The target is a type II toxin-antitoxin system HicA family toxin from Bacteroidota, or possibly one domain of it: MFKYTANNLKKLETLLHEAGYIVRYEKGHFVSGYCVLEQKRVIVVNKYFEAESRINSLLEIMNQLPINEEELSEASRTFLAHNHLQTVKA

The starting binder is a 118-residue nanobody (VHH): EVQLVESGGGLVQAGGSLRLSCAASGFTFSDYNFGWYRQAPGKQRVVVASISNRGIPNYPDSVKGRFTISRDNAKNTVYLQMNSLKPEDTAVYYCAKQPPSNVFDVHWGQGTQVTVSS

The site spans a target loop (H29 to S32), neighbouring strands (G33 to C35, V44), a second loop (Y48 to E50) and a helical stretch from S53 to Q64. The binder's CDR2 lies against the helix, CDR3 meets the strands, and the framework touches both loops. Numbering runs sequentially along each chain and follows no antibody scheme. All structures and binding changes here are computed predictions, not measurements.

After mutating V to I at position 103, the predicted affinity for the target is lower. This CDR3 valine nestles against target F30, V44 and S32 to C35. Isoleucine keeps the backbone hydrogen bond to target Y34 but stops packing against S32 and Y34, while binder F104 loses target F30 and V44. The extra carbon may crowd a close fit.

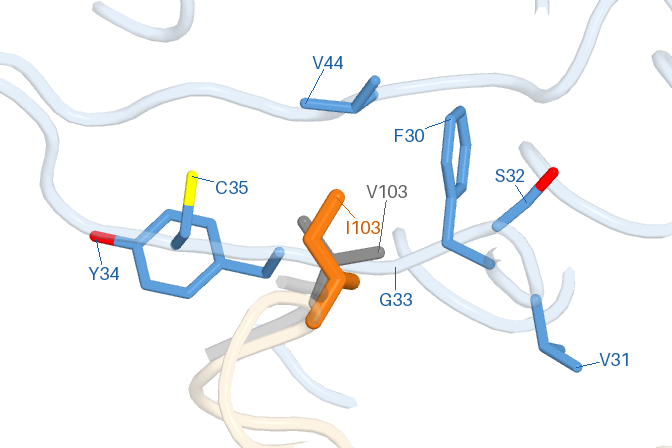
V to I at position 103, with the old side chain gray, the new one orange, and target residues including F30, Y34 and V44 blue. The close-ups each come from a single predicted structure, whose polar contacts are dashed; the text follows the consensus of the predictions, so the two can differ.

The design with S to F at position 50 is predicted to bind far more weakly than the current lead, still the starting sequence. The CDR2 serine rests against target V31. The mutant cannot be placed reliably on the target, perhaps because a ring does not fit here.

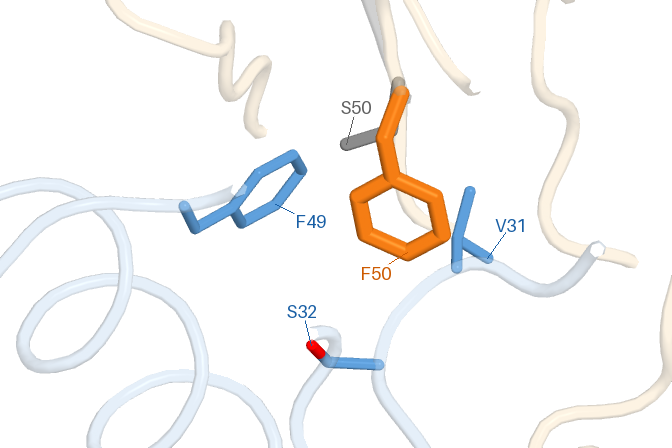
S to F at position 50, with target V31, S32 and F49.

In this binder, S to T at position 101 does not appreciably alter modelled binding. Both residues only graze target Y34 and C35 from CDR3, so the added methyl seems to matter little. The mutation is not kept.

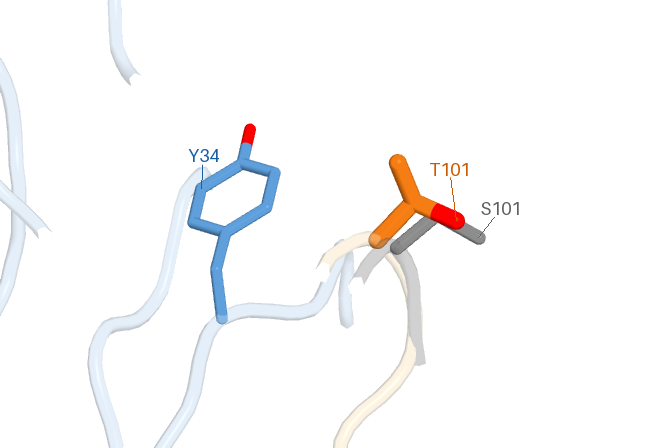
S to T at position 101, beside target Y34.

With S to D at position 52, predicted binding deteriorates. This CDR2 serine hydrogen-bonds to target E60. The mutant has no dependable structure, but replacing a hydrogen-bond donor with a negative charge beside glutamate would plausibly cause repulsion.

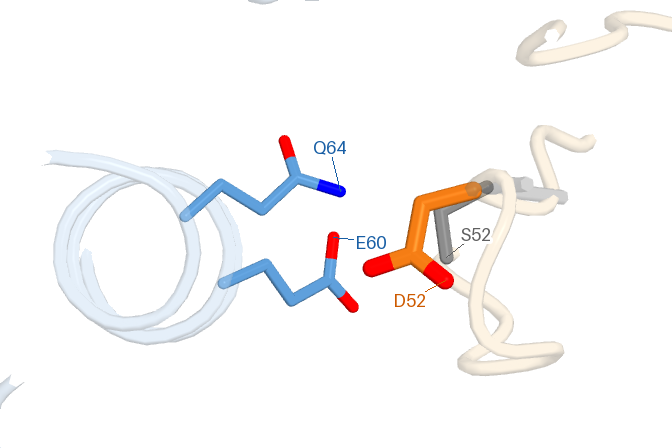
S to D at position 52, with target E60 and Q64.

Mutating Y to S at position 59 leaves the binder's computed hold tighter. The CDR2 tyrosine's backbone hydrogen-bonds to target S53, whereas serine only brushes target F49 and S53. Elsewhere, binder N33 gains a hydrogen bond to target Q64 and binder R54 settles against target N63, so the benefit may be indirect. This design becomes the current lead.

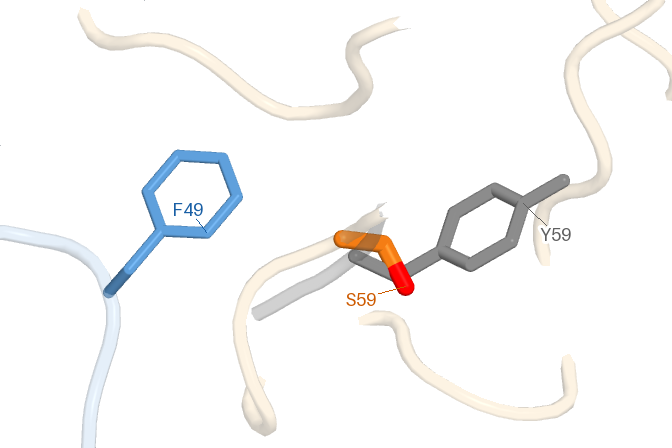
Y to S at position 59, beside target F49.

Carrying S to L at position 50, the binder is severely impaired in predicted binding. As with phenylalanine, replacing the serine beside target V31 leaves no trustworthy arrangement of the complex. Although valine is a hydrophobic partner, there seems to be too little room for a large nonpolar residue.

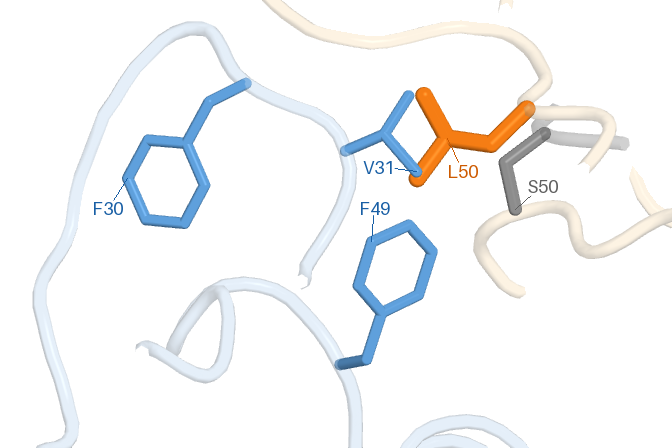
S to L at position 50, with target F30, V31 and F49.

After S to T at position 52, the expected affinity is much lower. Threonine still touches target E60 but lacks serine's hydrogen bond, and the bond from binder N33 to target Q64 also goes. Together with the aspartate result, this suggests that the position needs a precisely oriented donor, which a branched side chain may struggle to present.

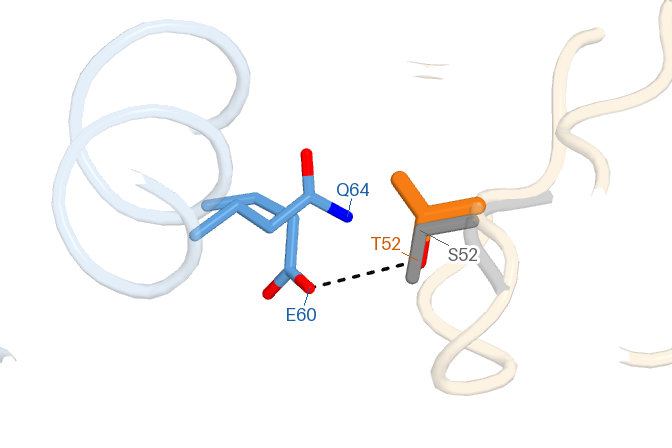
S to T at position 52, with target E60 and Q64.

The design with I to T at position 56 is predicted to bind more weakly than the current lead. The CDR2 isoleucine lies against target E60. Threonine keeps that contact and adds a hydrogen bond, but binder N33 loses its bond to target Q64. A new polar contact need not pay off, since both partners must give up water to make it.

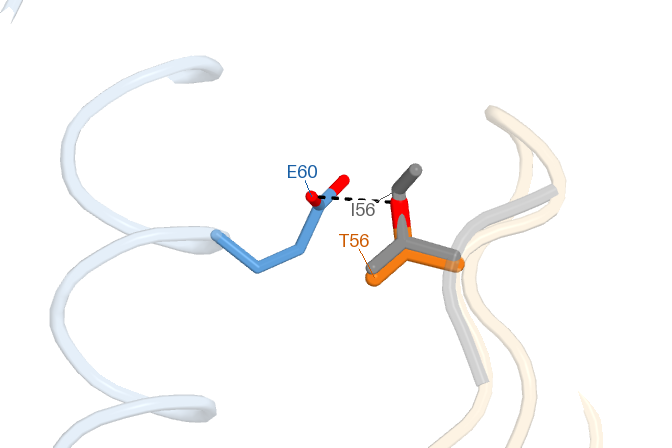
I to T at position 56, beside target E60.

Mutating I to W at position 56 reduces modelled binding. Tryptophan reaches beyond target E60 to L59 and N63, but binder R54 loses its salt bridge to target E60, and binder N33 again loses its bond to target Q64. Isoleucine may suit this spot because it packs without disturbing the polar contacts around it.

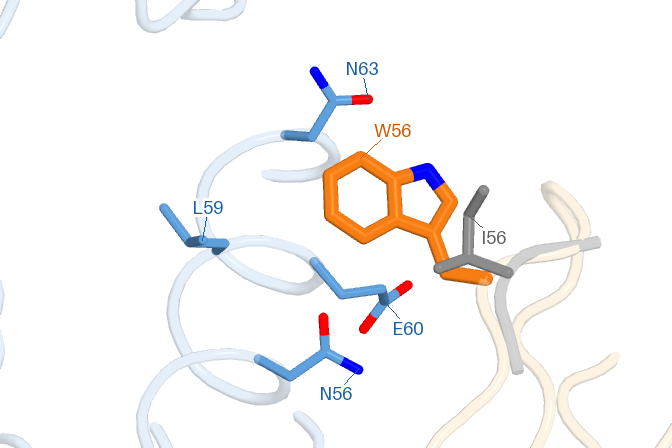
I to W at position 56, with target N56, L59, E60 and N63.

With V to H at position 103, computed binding deteriorates. Histidine keeps the backbone pairing with target Y34 and adds hydrogen bonds to that backbone and to target Q64, but it gives up nonpolar contacts that valine makes. As with isoleucine, a larger residue appears to fit less well than compact valine.

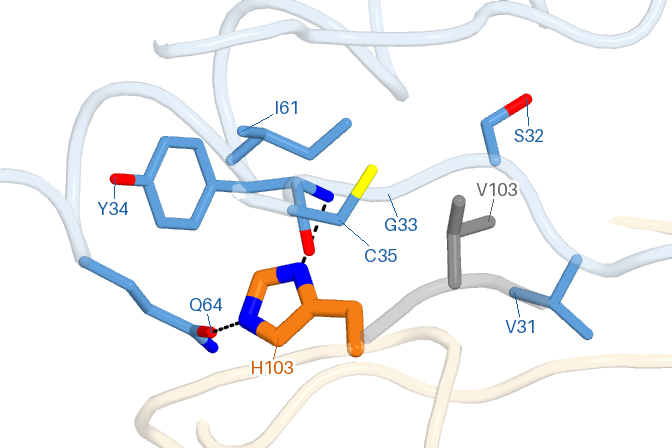
V to H at position 103, with target residues including G33, Y34, I61 and Q64.

Changing Q to L at position 98 tightens the predicted hold on the target. The CDR3 glutamine touches target V31 and hydrogen-bonds to its backbone. Leucine keeps only the packing, which may be better matched to valine's nonpolar side chain. The framework contacts shift too: binder Y37 trades target H29 and F30 for packing against V31, and binder Q44 picks up target H29. This design, which retains S59, becomes the current lead.

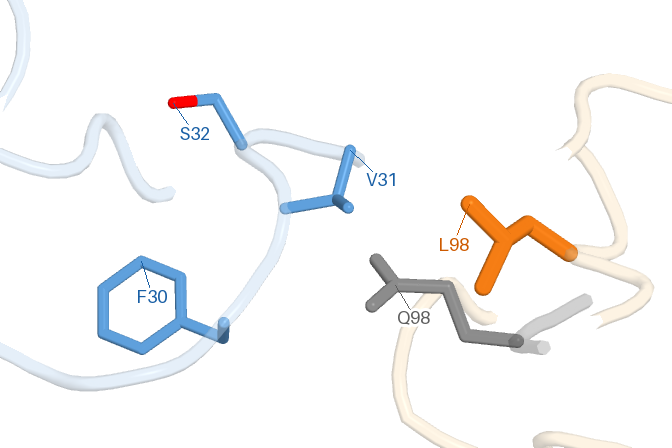
Q to L at position 98, with target F30, V31 and S32.

Carrying N to L at position 58, the binder is expected to bind far less well. The CDR2 asparagine sits against target F49 and hydrogen-bonds to target S53 and S57. Leucine is similar in size but cannot make those bonds, which may be why no reliable complex emerges.

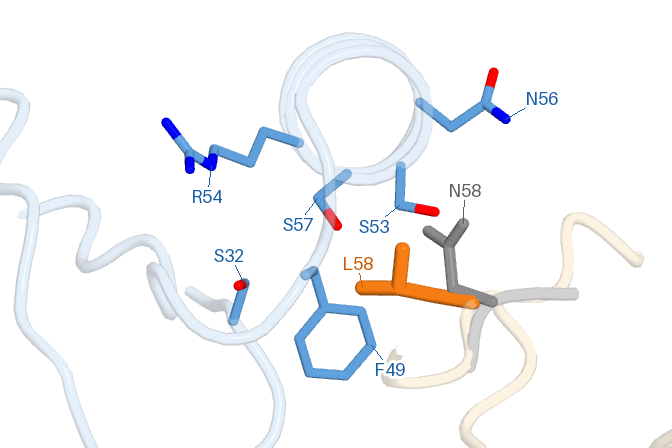
N to L at position 58, laid onto the earlier design's pose, with target residues including F49, S53 and S57.

After N to M at position 102, the predicted affinity is much lower. In the current lead, this CDR3 asparagine only skims target Y34 and C35. Methionine packs against target Y34, but binder Y37 loses its contacts with target V31, and binder N33 its bond to target Q64. The local gain apparently comes at the expense of the wider interface.

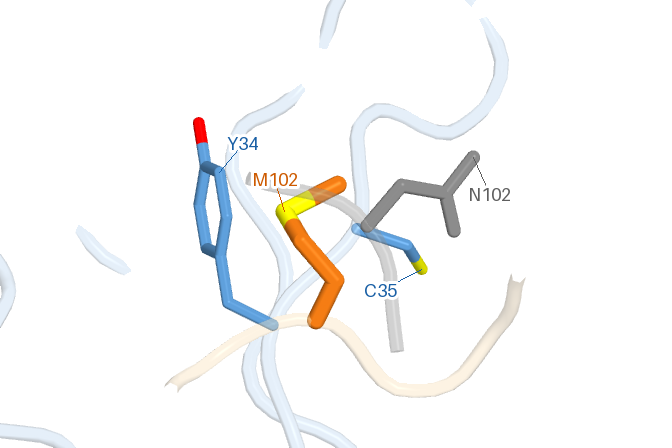
N to M at position 102, with target Y34 and C35.

The design with R to K at position 54 has far weaker computed binding than the current lead. The CDR2 arginine forms a salt bridge with target E60 and a hydrogen bond with target N63. Lysine preserves the charge, yet the binder's placement becomes uncertain. Arginine's broad guanidinium group may be needed to engage both partners.

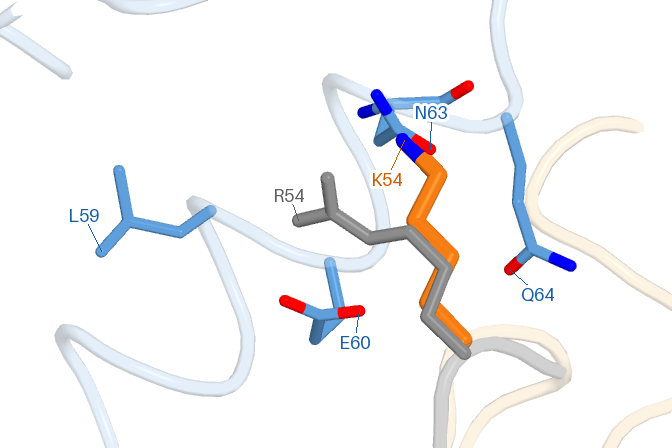
R to K at position 54, laid onto the earlier design's pose, with target L59, E60, N63 and Q64.

In this binder, S to M at position 101 leaves predicted binding about the same. Methionine reaches target Y34 and L65, where serine makes little contact, but binder F104 loses target V44. The gain and loss may cancel, and serine stays.

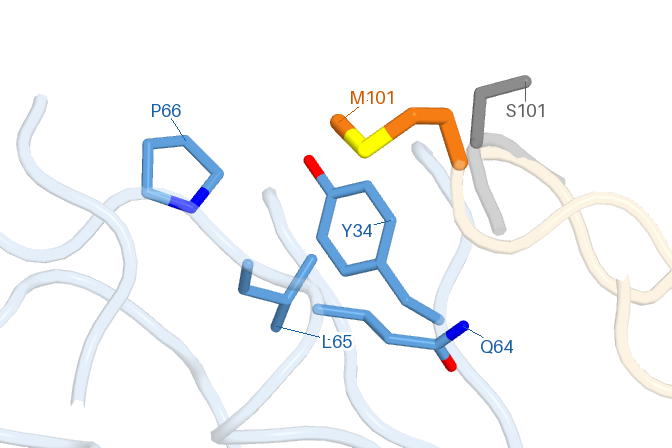
S to M at position 101, with target Y34, Q64, L65 and P66.

With P to D at position 100, modelled binding deteriorates sharply. Proline leans on target Q64, and its ring may help hold CDR3 in shape. Aspartate removes that constraint and adds a charge, though without a credible mutant structure the cause remains open.

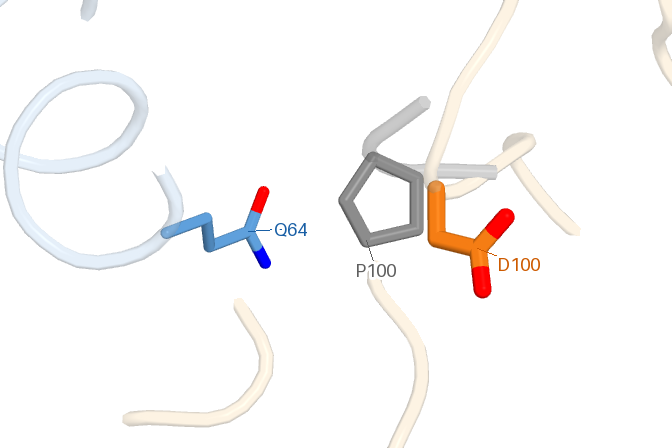
P to D at position 100, beside target Q64.

Mutating F to Y at position 104 leaves the predicted hold much looser. This CDR3 ring occupies a hydrophobic patch formed by target F30, C35 and V44. The tyrosine design has no well-defined bound position, possibly because the patch cannot accommodate a polar hydroxyl.

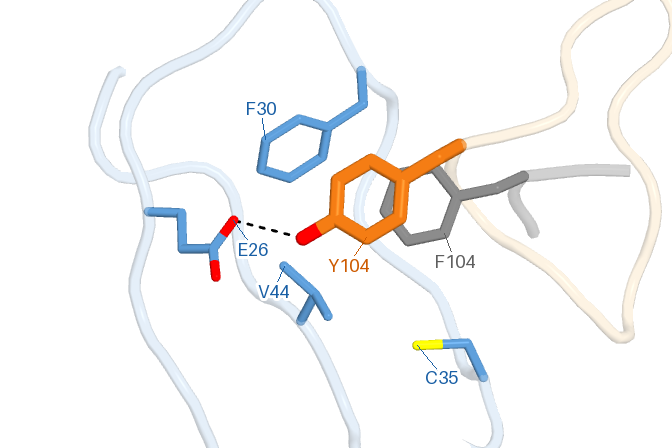
F to Y at position 104, with target E26, F30, C35 and V44.

Carrying S to G at position 101, the binder is greatly impaired in computed binding. Neither residue makes much contact, so local interactions do not explain the drop. Farther away, binder D61 and K64 lose bonds to the target's Y48 to E50 loop. Since threonine and methionine are tolerated here, glycine's backbone flexibility may be what unsettles the fit.

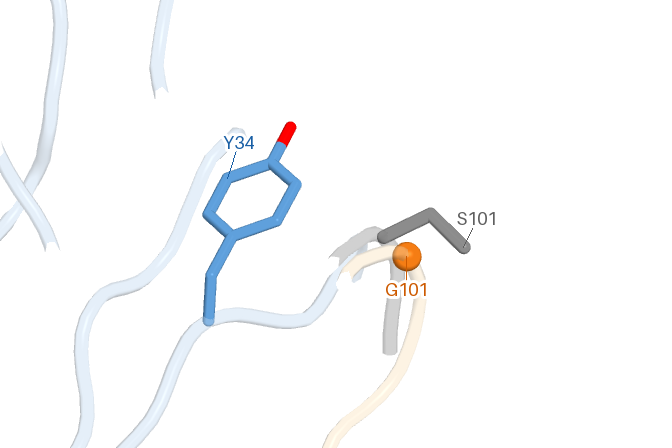
S to G at position 101, beside target Y34.

The best design overall combines Y to S at position 59 with Q to L at position 98: EVQLVESGGGLVQAGGSLRLSCAASGFTFSDYNFGWYRQAPGKQRVVVASISNRGIPNSPDSVKGRFTISRDNAKNTVYLQMNSLKPEDTAVYYCAKLPPSNVFDVHWGQGTQVTVSS

It is predicted to bind far better than the starting nanobody, with moderate confidence in the modelled interface.

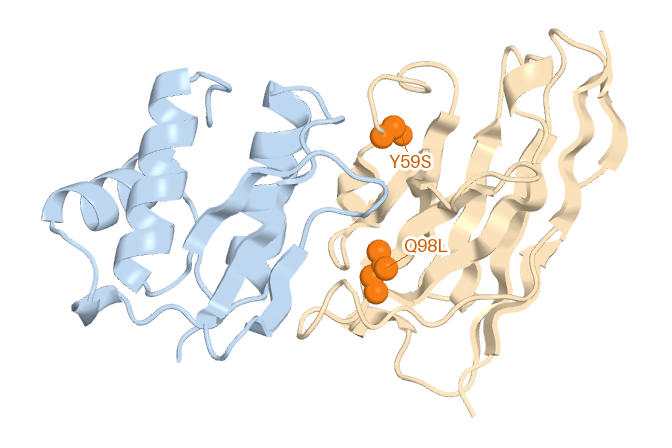
The final complex, with the target pale blue, the binder pale orange, and the changed side chains S59 and L98 as orange spheres.

Against this target, the predictions favor polar contacts along the helix and close nonpolar packing at the first loop and strands. On the helix, that means binder S52 and R54 engaging target E60, binder N58 bonding to target S53 and S57, and binder N33 and N53 bonding to target Q64, with binder I56 and P100 packing alongside. Around target F30, V31, C35 and V44, they favor a binder with small serine at position 50, leucine at 98, compact valine at 103 and phenylalanine at 104. Serine is preferred to tyrosine at binder position 59, despite making little contact.

The predictions disfavor extra bulk at binder positions 50 and 103, threonine or tryptophan at 56, leucine at 58, aspartate at 52 or 100, glycine at 101 and methionine at 102. Even conservative swaps at 52, 54 and 104 carry a large predicted cost, and a new contact is worth judging by what the rest of the interface gives up to make it.